A protein surface that mixes charged groups with aromatic rings poses a chemical problem for any binder. Covering nonpolar atoms releases water and tends to favor association, but a polar group stripped of its water needs a new partner. The target here is a DUF3145 domain-containing protein from Mycetocola, possibly one domain of the full protein, and the binder is a 64-residue minibinder with two helices.

Target sequence: MVFIHSAPRAFRAHIEWAVGGVIGHALGLDWSEQPVQRGALRAEFSWTAPPGTGARLATALHAWDQMRFEVTEDAAAGLDGHRWMYTPDQGMHSAQTDTGGNVVVSENRVRLALAEAIDQPHQLHERMEQLLGTSWDLELDVFRGASEAGPVTWLHRVG

Starting binder: SEDDEEIEDLLEQLEALVEHFFRYARENGGKNPEDFKEYAEAFLESFEEQLEELRKALRRRARQ

Computed backbone of the complex, before any changes:
Amino acid sequence: MVFIHSAPRAFRAHIEWAVGGVIGHALGLDWSEQPVQRGALRAEFSWTAPPGTGARLATALHAWDQMRFEVTEDAAAGLDGHRWMYTPDQGMHSAQTDTGGNVVVSENRVRLALAEAIDQPHQLHERMEQLLGTSWDLELDVFRGASEAGPVTWLHRVG
Amino acid sequence: SEDDEEIEDLLEQLEALVEHFFRYARENGGKNPEDFKEYAEAFLESFEEQLEELRKALRRRARQ
């Protein structure tokens, strides 16, 4: 699944071209206004393609550093799920996900965060939030709940 | 100001469009003429729209 939470209007055709190159056929997206950001559009789509297509989509969308997007690839058939989130302020977050869509943090990454915070233990909370993608979710939640036609409708937890 | 930020964003978007077009042309310009034509037409449409948005933003700034 791909969610483009905000993209400049001028990039529509180029985003479709880049995504179509990954998917392997021409793709027209159903763009709509993003009410929380003037001049920005949003779109979403899903695909049927081999595992690993999510990483290629995230890379193709990352070529445009003015976007906010989220890519999810569900866990299936002995393969881990994955999630990518991008915002201009935070950059790219990527993580493995379980069959319930929960972020999975490896033991080694937890141990590294503990080691890096040993001299500054007050930073441990922030490091854990970064591993979980909390800052990305907080920024994207503003865009996820937006409505085209009325007051912003807030829906953060799907999945 | 908000007008100054908008103008800066529009200029950055113009730069990105041009940069990606030149990159596409260098990597693909001698390959498929029909694909190049389609990409170039999309670029021209996006560029014209962006110029119009920039003109609108500059007019708003001038009224201040």
């Amino acid at each position: 699944m791909v969610f483009i939470h905000s993209a400049p209007r001028a990039f529509r055709a180029h985003i479709e071209w880049a995504v179509g190159g990954v998917i392997g056929h021409a793709l027209g997206l159903d763009w709509s206004e993003q009410p929380v950001q003037r001049g920005a559009l949003r779109a979403e789509f899903s695909w049927t393609a081999p595992p690993g297509t999510g990483a290629r989509l995230a890379t193709a969308l990352h070529a445009w550093d003015q976007m906010r997007f989220e890519v999810t690839e569900d866990a299936a058939a002995g393969l881990d799920g994955h999630r990518w989130m991008y915002t201009p302020d935070q950059g790219m977050h990527s993580a493995q996900t379980d069959t319930g869509g929960n972020v999975v943090v490896s033991e080694n990454r937890v141990r590294l965060a503990l080691a890096e915070a040993i001299d500054q233990p007050h930073q441990l909370h922030e490091r854990m939030e970064q591993l979980l993608g909390t800052s990305w979710d907080l920024e994207l939640d503003v865009f996820r709940g937006a409505s085209e036609a009325g007051p912003v409708t807030w829906l953060h937890r799907v999945g | 100001s908000e007008d100054d930020e908008e103008i800066e964003d529009l200029l950055e978007q113009l730069e990105a469009l041009v940069e990606h077009f030149f990159r596409y042309a260098r990597e693909n310009g001698g390959k498929n003429p029909e694909d190049f034509k389609e990409y170039a037409e999309a670029f021209l449409e996006s560029f014209e729209e962006q110029l119009e948005e920039l003109r609108k933003a500059l007019r708003r700034r001038a009224r201040q």

All structures and changes in binding come from computation, not experiment. Each mutant is built from the best design so far, the incumbent, and compared with it. The starting design is the first incumbent, and the model cannot place it reliably on the target.

Problem. The first mutant changes E to D at position 6, in the binder's first helix, and S to H at position 46, in its second. Neither original residue has a known partner. What happens to binding?

Solution. Predicted affinity decreases, and the edits are dropped. The binder's placement remains uncertain, so contacts cannot explain the loss.

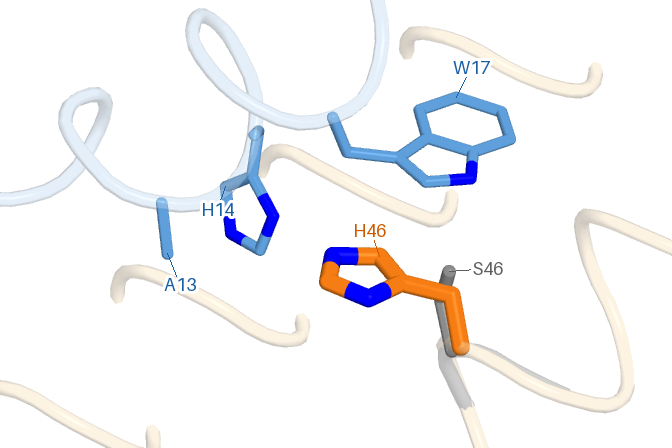
S to H at position 46 near target A13, H14 and W17, with the binders superposed, the old side chain gray, the new one orange and target residues blue. These views use one predicted model apiece and draw its polar contacts as dashes; only those that persist from model to model count as bonds in the text.

Problem. Take L to Q at position 17, in the first helix, with Q to K at position 50, in the second. Again, no contacts can be assigned beforehand. How does this pair fare?

Solution. The mutant is predicted to bind more weakly and is discarded. It still lacks a dependable binding geometry. Trading leucine for a polar amide may cost nonpolar packing, but neither edit is tested alone.

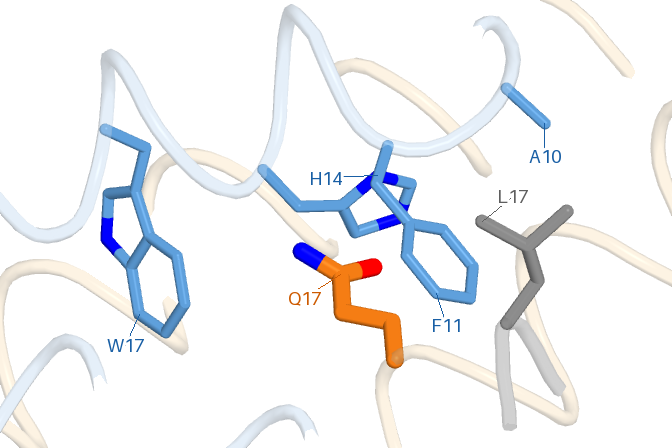
L to Q at position 17, with target A10, F11, H14 and W17.

Problem. Two second-helix residues without established contacts change: Q to N at position 50 and R to M at position 60. What follows from shortening an amide and removing a charge?

Solution. Together they are expected to reduce affinity, so the starting design stays. No trustworthy interface emerges to suggest why.

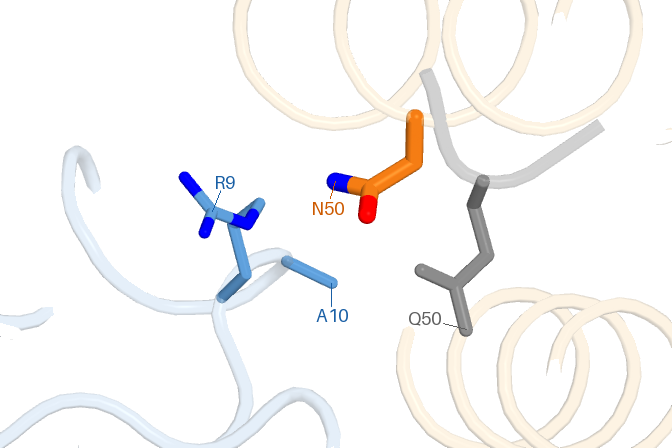
Q to N at position 50, with target R9 and A10.

Problem. Two acids, neither with a known partner, are replaced: E to A at position 5, in the first helix, and D to R at position 35, in the second. What is the effect?

Solution. Predicted affinity increases greatly, and this mutant becomes the incumbent. The binder now has a defined placement, with its R35 lying against target W17 and its A5 grazing target R38. A long, positive side chain plausibly suits the tryptophan ring better than a short acid does, though the credit cannot be divided between the edits.

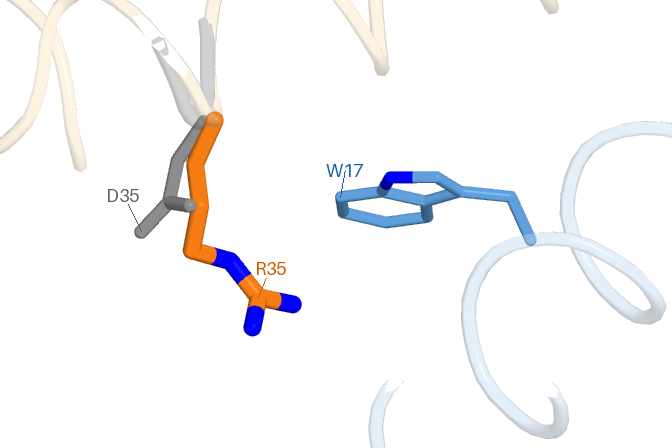
D to R at position 35 beside target W17, with the binders superposed.

Problem. Binder E45, in the second helix, only brushes target A13. What does E to P at position 45 do?

Solution. It is expected to reduce affinity and is not kept. P45 makes no lasting contact, and binder S46 loses its hydrogen bond to the backbone of target A10, although binder Y39 and F43 gain contacts with target H14. Proline lacks the backbone NH that a helix needs, so local distortion is a likely cause.

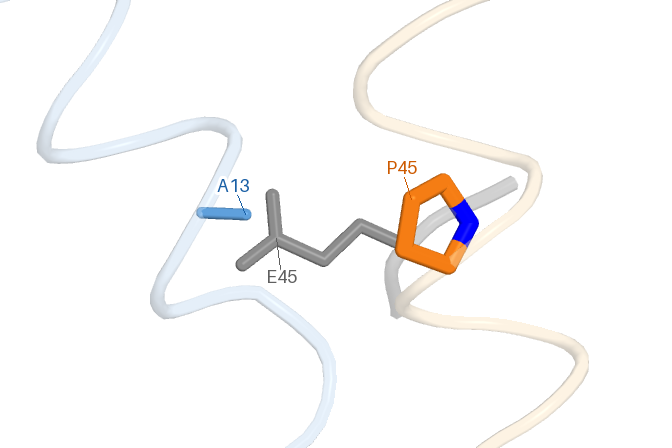
E to P at position 45, with target A13.

Problem. Binder A42, in the second helix, rests against A13 and H14 on a target helix. How does A to I at position 42 affect binding?

Solution. The mutant is predicted to bind far more tightly and takes over as incumbent. I42 keeps those contacts and also reaches target W17, probably filling nonpolar space that alanine leaves open. The gain comes despite losing the hydrogen bond from binder S46 to the backbone of target A10.

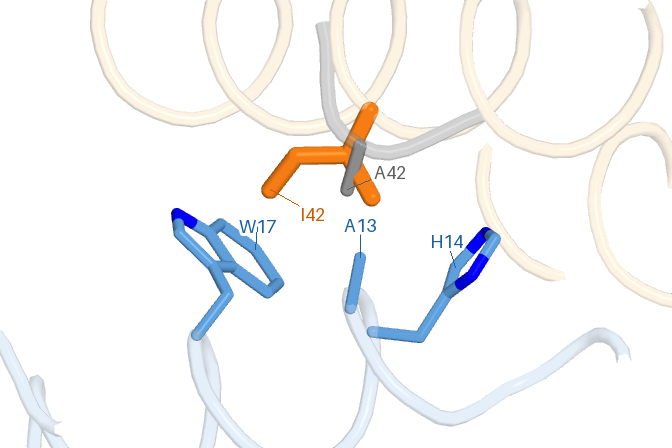
A to I at position 42, with target A13, H14 and W17.

Problem. In the first helix, binder D9 leans on R38 in a target loop. What comes of D to L at position 9?

Solution. Predicted affinity is essentially unchanged, and the incumbent stays. L9 touches target R38 and G39, while binder Q13 loses a hydrogen bond to the backbone of target R9. The gain and loss may offset each other.

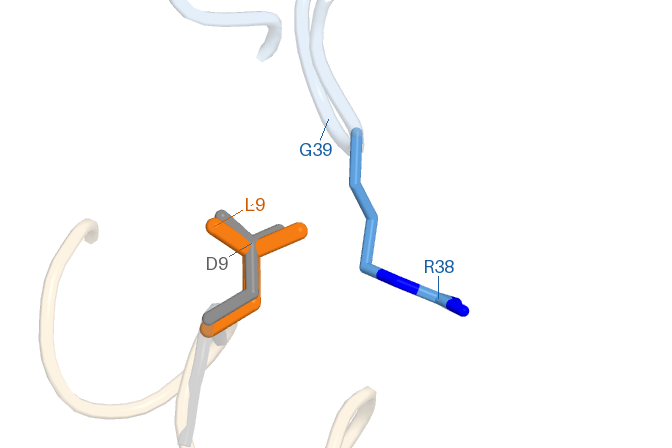
D to L at position 9, with target R38 and G39.

Problem. This mutant combines D to G at position 9 with L to F at position 17. Binder D9 touches target R38, and binder L17 nestles against target A10 and F11. What is the result?

Solution. Predicted affinity decreases sharply, and the pair is rejected. The binder can no longer be placed with confidence. Glycine may loosen the helix, and phenylalanine may not fit the space that leucine occupies; either could be responsible.

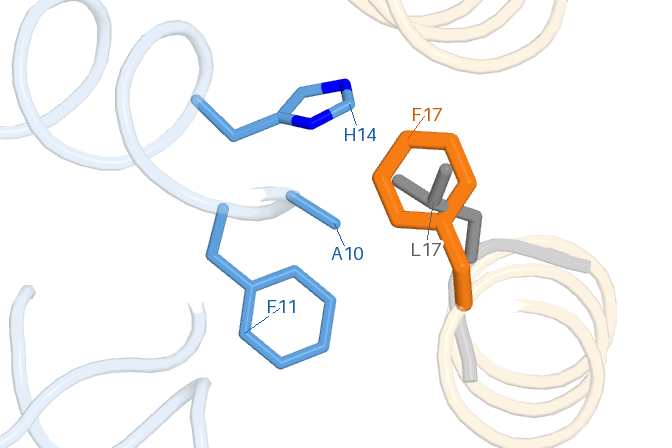
L to F at position 17, with target A10, F11 and H14.

Problem. Consider L to T at position 17 and Y to D at position 39. Binder L17 contacts target A10 and F11, while binder Y39, in the second helix, lies against target H14 and W17. How does binding respond?

Solution. The mutant is predicted to bind much more weakly and is set aside. Its placement becomes uncertain. Both edits put smaller, more polar side chains against target rings, which probably removes important packing, though their separate costs are unknown.

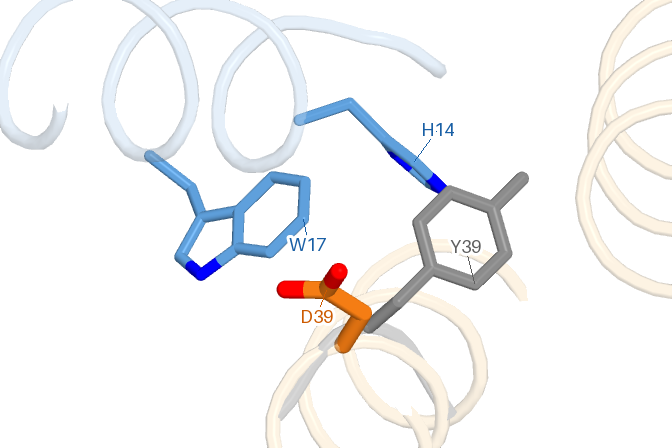
Y to D at position 39 near target H14 and W17, with the binders superposed.

Problem. Binder R35 lies against target W17. Does R to K at position 35 matter?

Solution. Predicted affinity holds about steady, so arginine remains. K35 only skims target W17, suggesting that close contact from this position is not essential, at least when a long, positive side chain is retained.

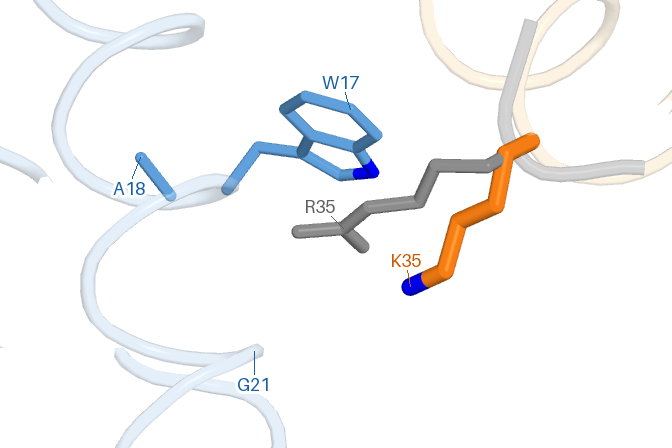
R to K at position 35, with target W17, A18 and G21.

Problem. Next come A to L at position 16, in the first helix, and Q to E at position 50. Binder A16 touches target F11, and binder Q50 touches target A10. What do these edits do?

Solution. They are expected to enhance affinity, and both enter the new incumbent. L16 spans target P8, F11 and Q66, while E50 keeps the contact with target A10 and adds packing and a salt bridge with target R9. Binder D9 also pairs with that arginine, and binder Q13 shifts its packing toward it from target P8. Binder H20 loses a hydrogen bond to target W64. Fuller nonpolar coverage and charge pairing may both contribute.

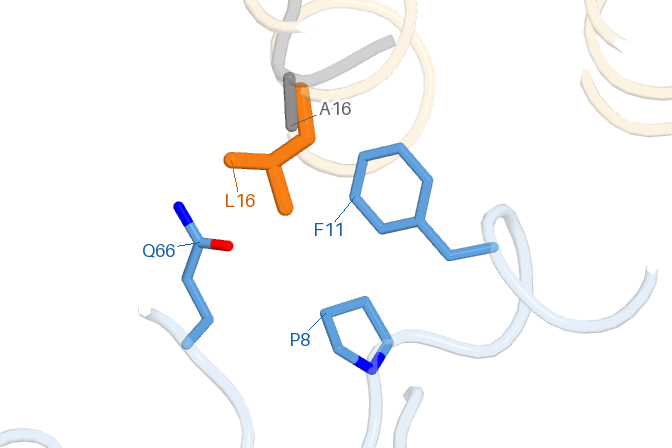
A to L at position 16, with target P8, F11 and Q66.

Problem. The first helix receives L to M at position 10 and Y to E at position 24. Binder L10 has marginal contact with target R9, and binder Y24 rests on target W17. What is the outcome?

Solution. The mutant is predicted to bind about as tightly as the incumbent, which stays. M10 remains marginal, E24 has no persistent partner, and binder E50 stops packing against target R9. The Y24 contact seems dispensable, perhaps because other binder residues already cover target W17.

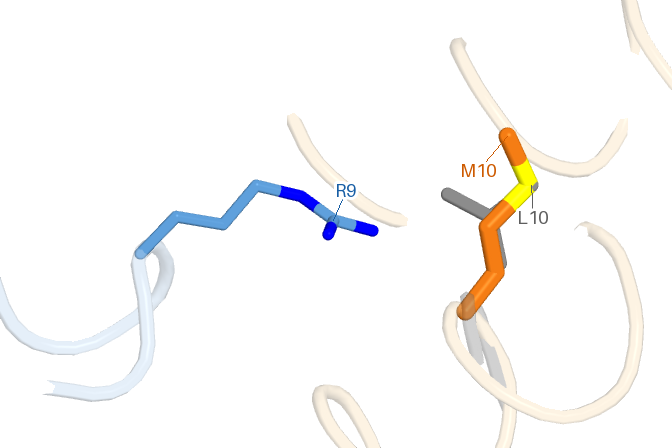
L to M at position 10, with target R9.

Problem. Binder E6 grazes target R38, and binder F43, in the second helix, grazes target H14. What follows from E to D at position 6 with F to R at position 43?

Solution. A large decrease in predicted affinity rules this mutant out. Yet D6 forms a salt bridge with target R38, and R43 contacts target H14, including through a backbone hydrogen bond. Only binder E50's packing against target R9 is lost elsewhere, so the contacts explain little. Phenylalanine may support the binder's own core, or aspartate may weaken the first helix.

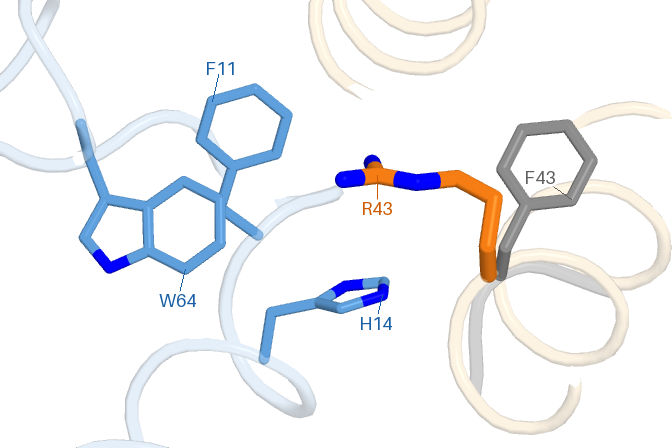
F to R at position 43, with target F11, H14 and W64.

Problem. Binder L16 touches target P8, F11 and Q66, and binder H20, one turn along, touches target F11 and W64. How do L to I at position 16 and H to Y at position 20 fare?

Solution. Predicted affinity decreases, and neither edit is kept. I16 no longer reaches target Q66, whereas Y20 preserves the ring contacts and adds a hydrogen bond to target D65. Isoleucine's branching near the backbone may fit less well, or tyrosine may be too bulky.

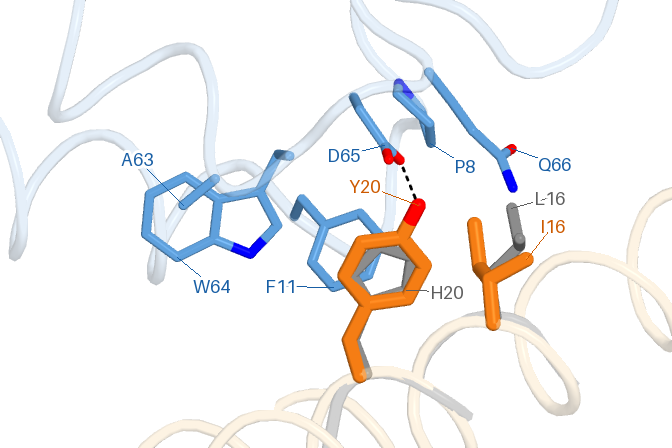
L to I at position 16 and H to Y at position 20, with target P8, F11, A63, W64, D65 and Q66.

Problem. Try L to F at position 10 with Q to I at position 13, both in the first helix. Binder L10 brushes target R9. Binder Q13 packs against target R9 and A10 and hydrogen-bonds to their backbone and that of G39. What happens?

Solution. The pair is expected to reduce affinity greatly and is dropped. F10 stays peripheral, and I13 touches only target P8. Binder E2 loses its salt bridge to target R38, and binder D9 switches its own from target R9 to R38. Isoleucine's side chain cannot replace the amide's hydrogen bonds, a likely cause, although F10 may contribute.

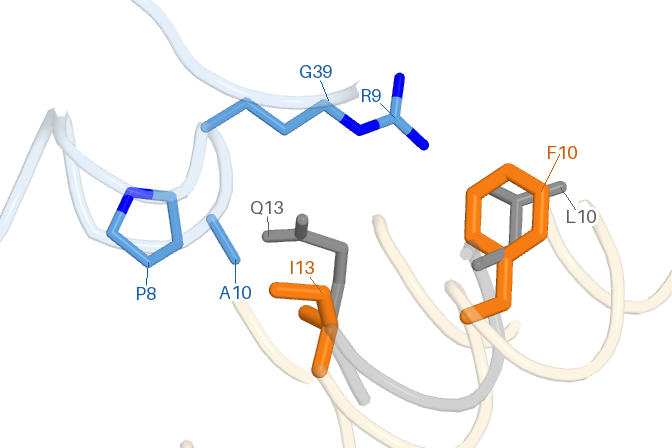
Q to I at position 13 and L to F at position 10, with target P8, R9, A10 and G39.

Problem. R to K at position 35 returns, now alongside binder L16 and E50. Binder R35 still rests on target W17. What does the edit do in this setting?

Solution. Again, predicted affinity hardly moves, and the incumbent keeps arginine. K35 makes only glancing contact with target W17, supporting the idea that either positive side chain serves.

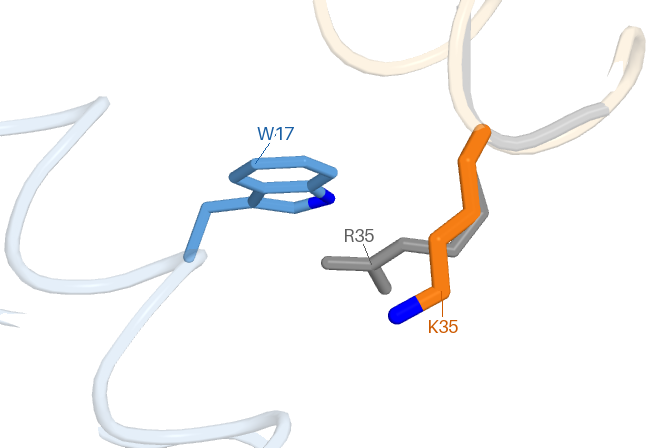
R to K at position 35 near target W17, with the binders superposed.

Problem. Binder D9 now forms a salt bridge with target R9 and touches target R38. What does D to S at position 9 do?

Solution. No appreciable change in affinity is predicted, so D9 stays. S9 keeps the contact with target R38 but loses the salt bridge, while binder A5 gains packing on target R38 and binder Q13 on target P8. As with leucine earlier, the charge appears optional here.

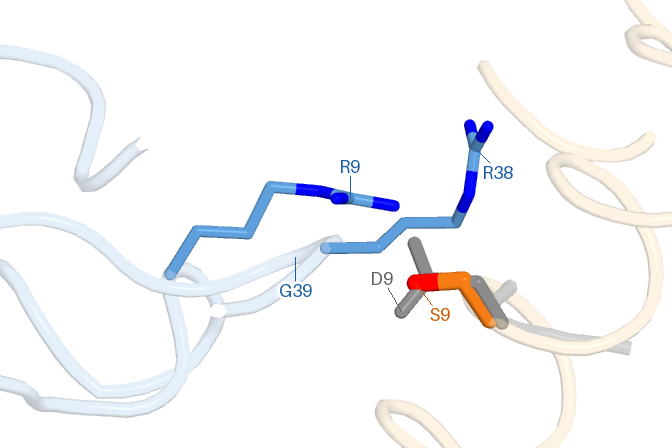
D to S at position 9, with target R9, R38 and G39.

Problem. Binder E2, early in the first helix, forms a salt bridge with target R38, and binder I42 contacts target A13, H14 and W17. What results from E to F at position 2 with I to A at position 42?

Solution. The mutant is predicted to bind far more weakly, leaving the incumbent in place. F2 finds no stable partner, A42 falls short of target W17, and binder L16 loses target Q66. New hydrogen bonds from binder H20 to target A63 and W64, and from binder S46 to target A10, evidently fail to compensate. The earlier single edit at position 42 implicates the lost isoleucine, though the lost salt bridge may add to the cost.

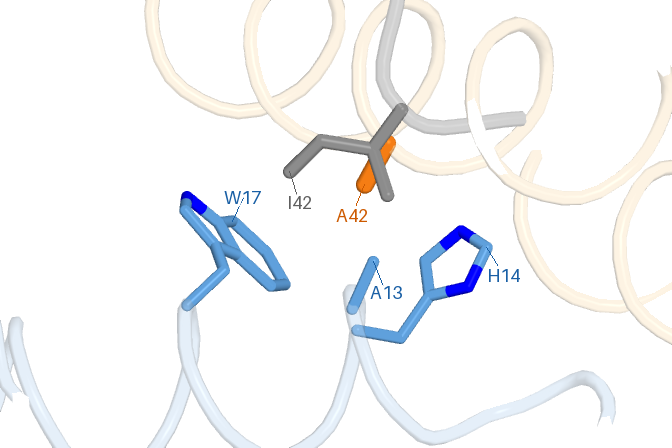
I to A at position 42, with target A13, H14 and W17.

The best design overall carries E to A at position 5, A to L at position 16, D to R at position 35, A to I at position 42 and Q to E at position 50. It has a confidently modelled interface and is predicted to bind far more tightly than the starting design.

Final binder: SEDDAEIEDLLEQLELLVEHFFRYARENGGKNPERFKEYAEIFLESFEEELEELRKALRRRARQ

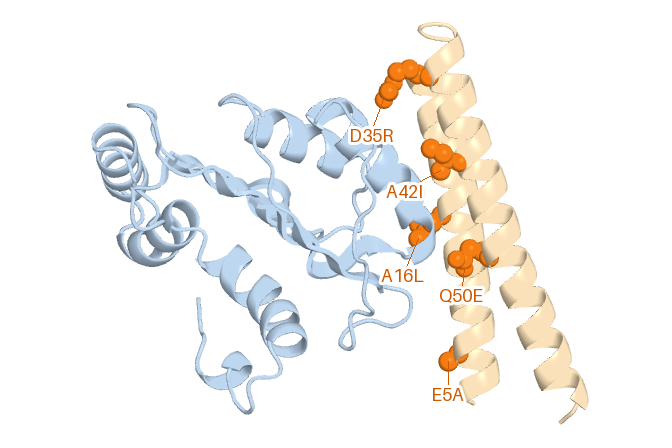
The final complex, with the target pale blue, the binder pale orange and side chains that differ from the start as orange spheres.

For this target, the predictions favor close packing along the helix bearing target A10, F11, A13, H14 and W17. The clearest case is isoleucine at binder position 42, large enough to reach target W17. Evidence from paired edits also favors leucines at binder positions 16 and 17 around target F11, H20 beside target W64, and an aromatic Y39 against target H14 and W17. Position 35 accepts arginine or lysine.

Around that patch, the predictions favor binder Q13, whose amide can bond to the target backbone, and E50 opposite target R9. Binder E2, R23 and E49 form salt bridges with target R38, D65 and R12, respectively, and binder E38 hydrogen-bonds to target W17, but their individual worth is untested. Binder positions 9 and 24 appear more tolerant.

The predictions argue against proline within the second helix, alanine at position 42 and, less certainly, replacing binder L17, Y39 or F43 with polar residues or Q13 with a nonpolar one. Several mutants gain a hydrogen bond or salt bridge yet lose predicted affinity, so a new polar contact is not enough to make an edit worth keeping.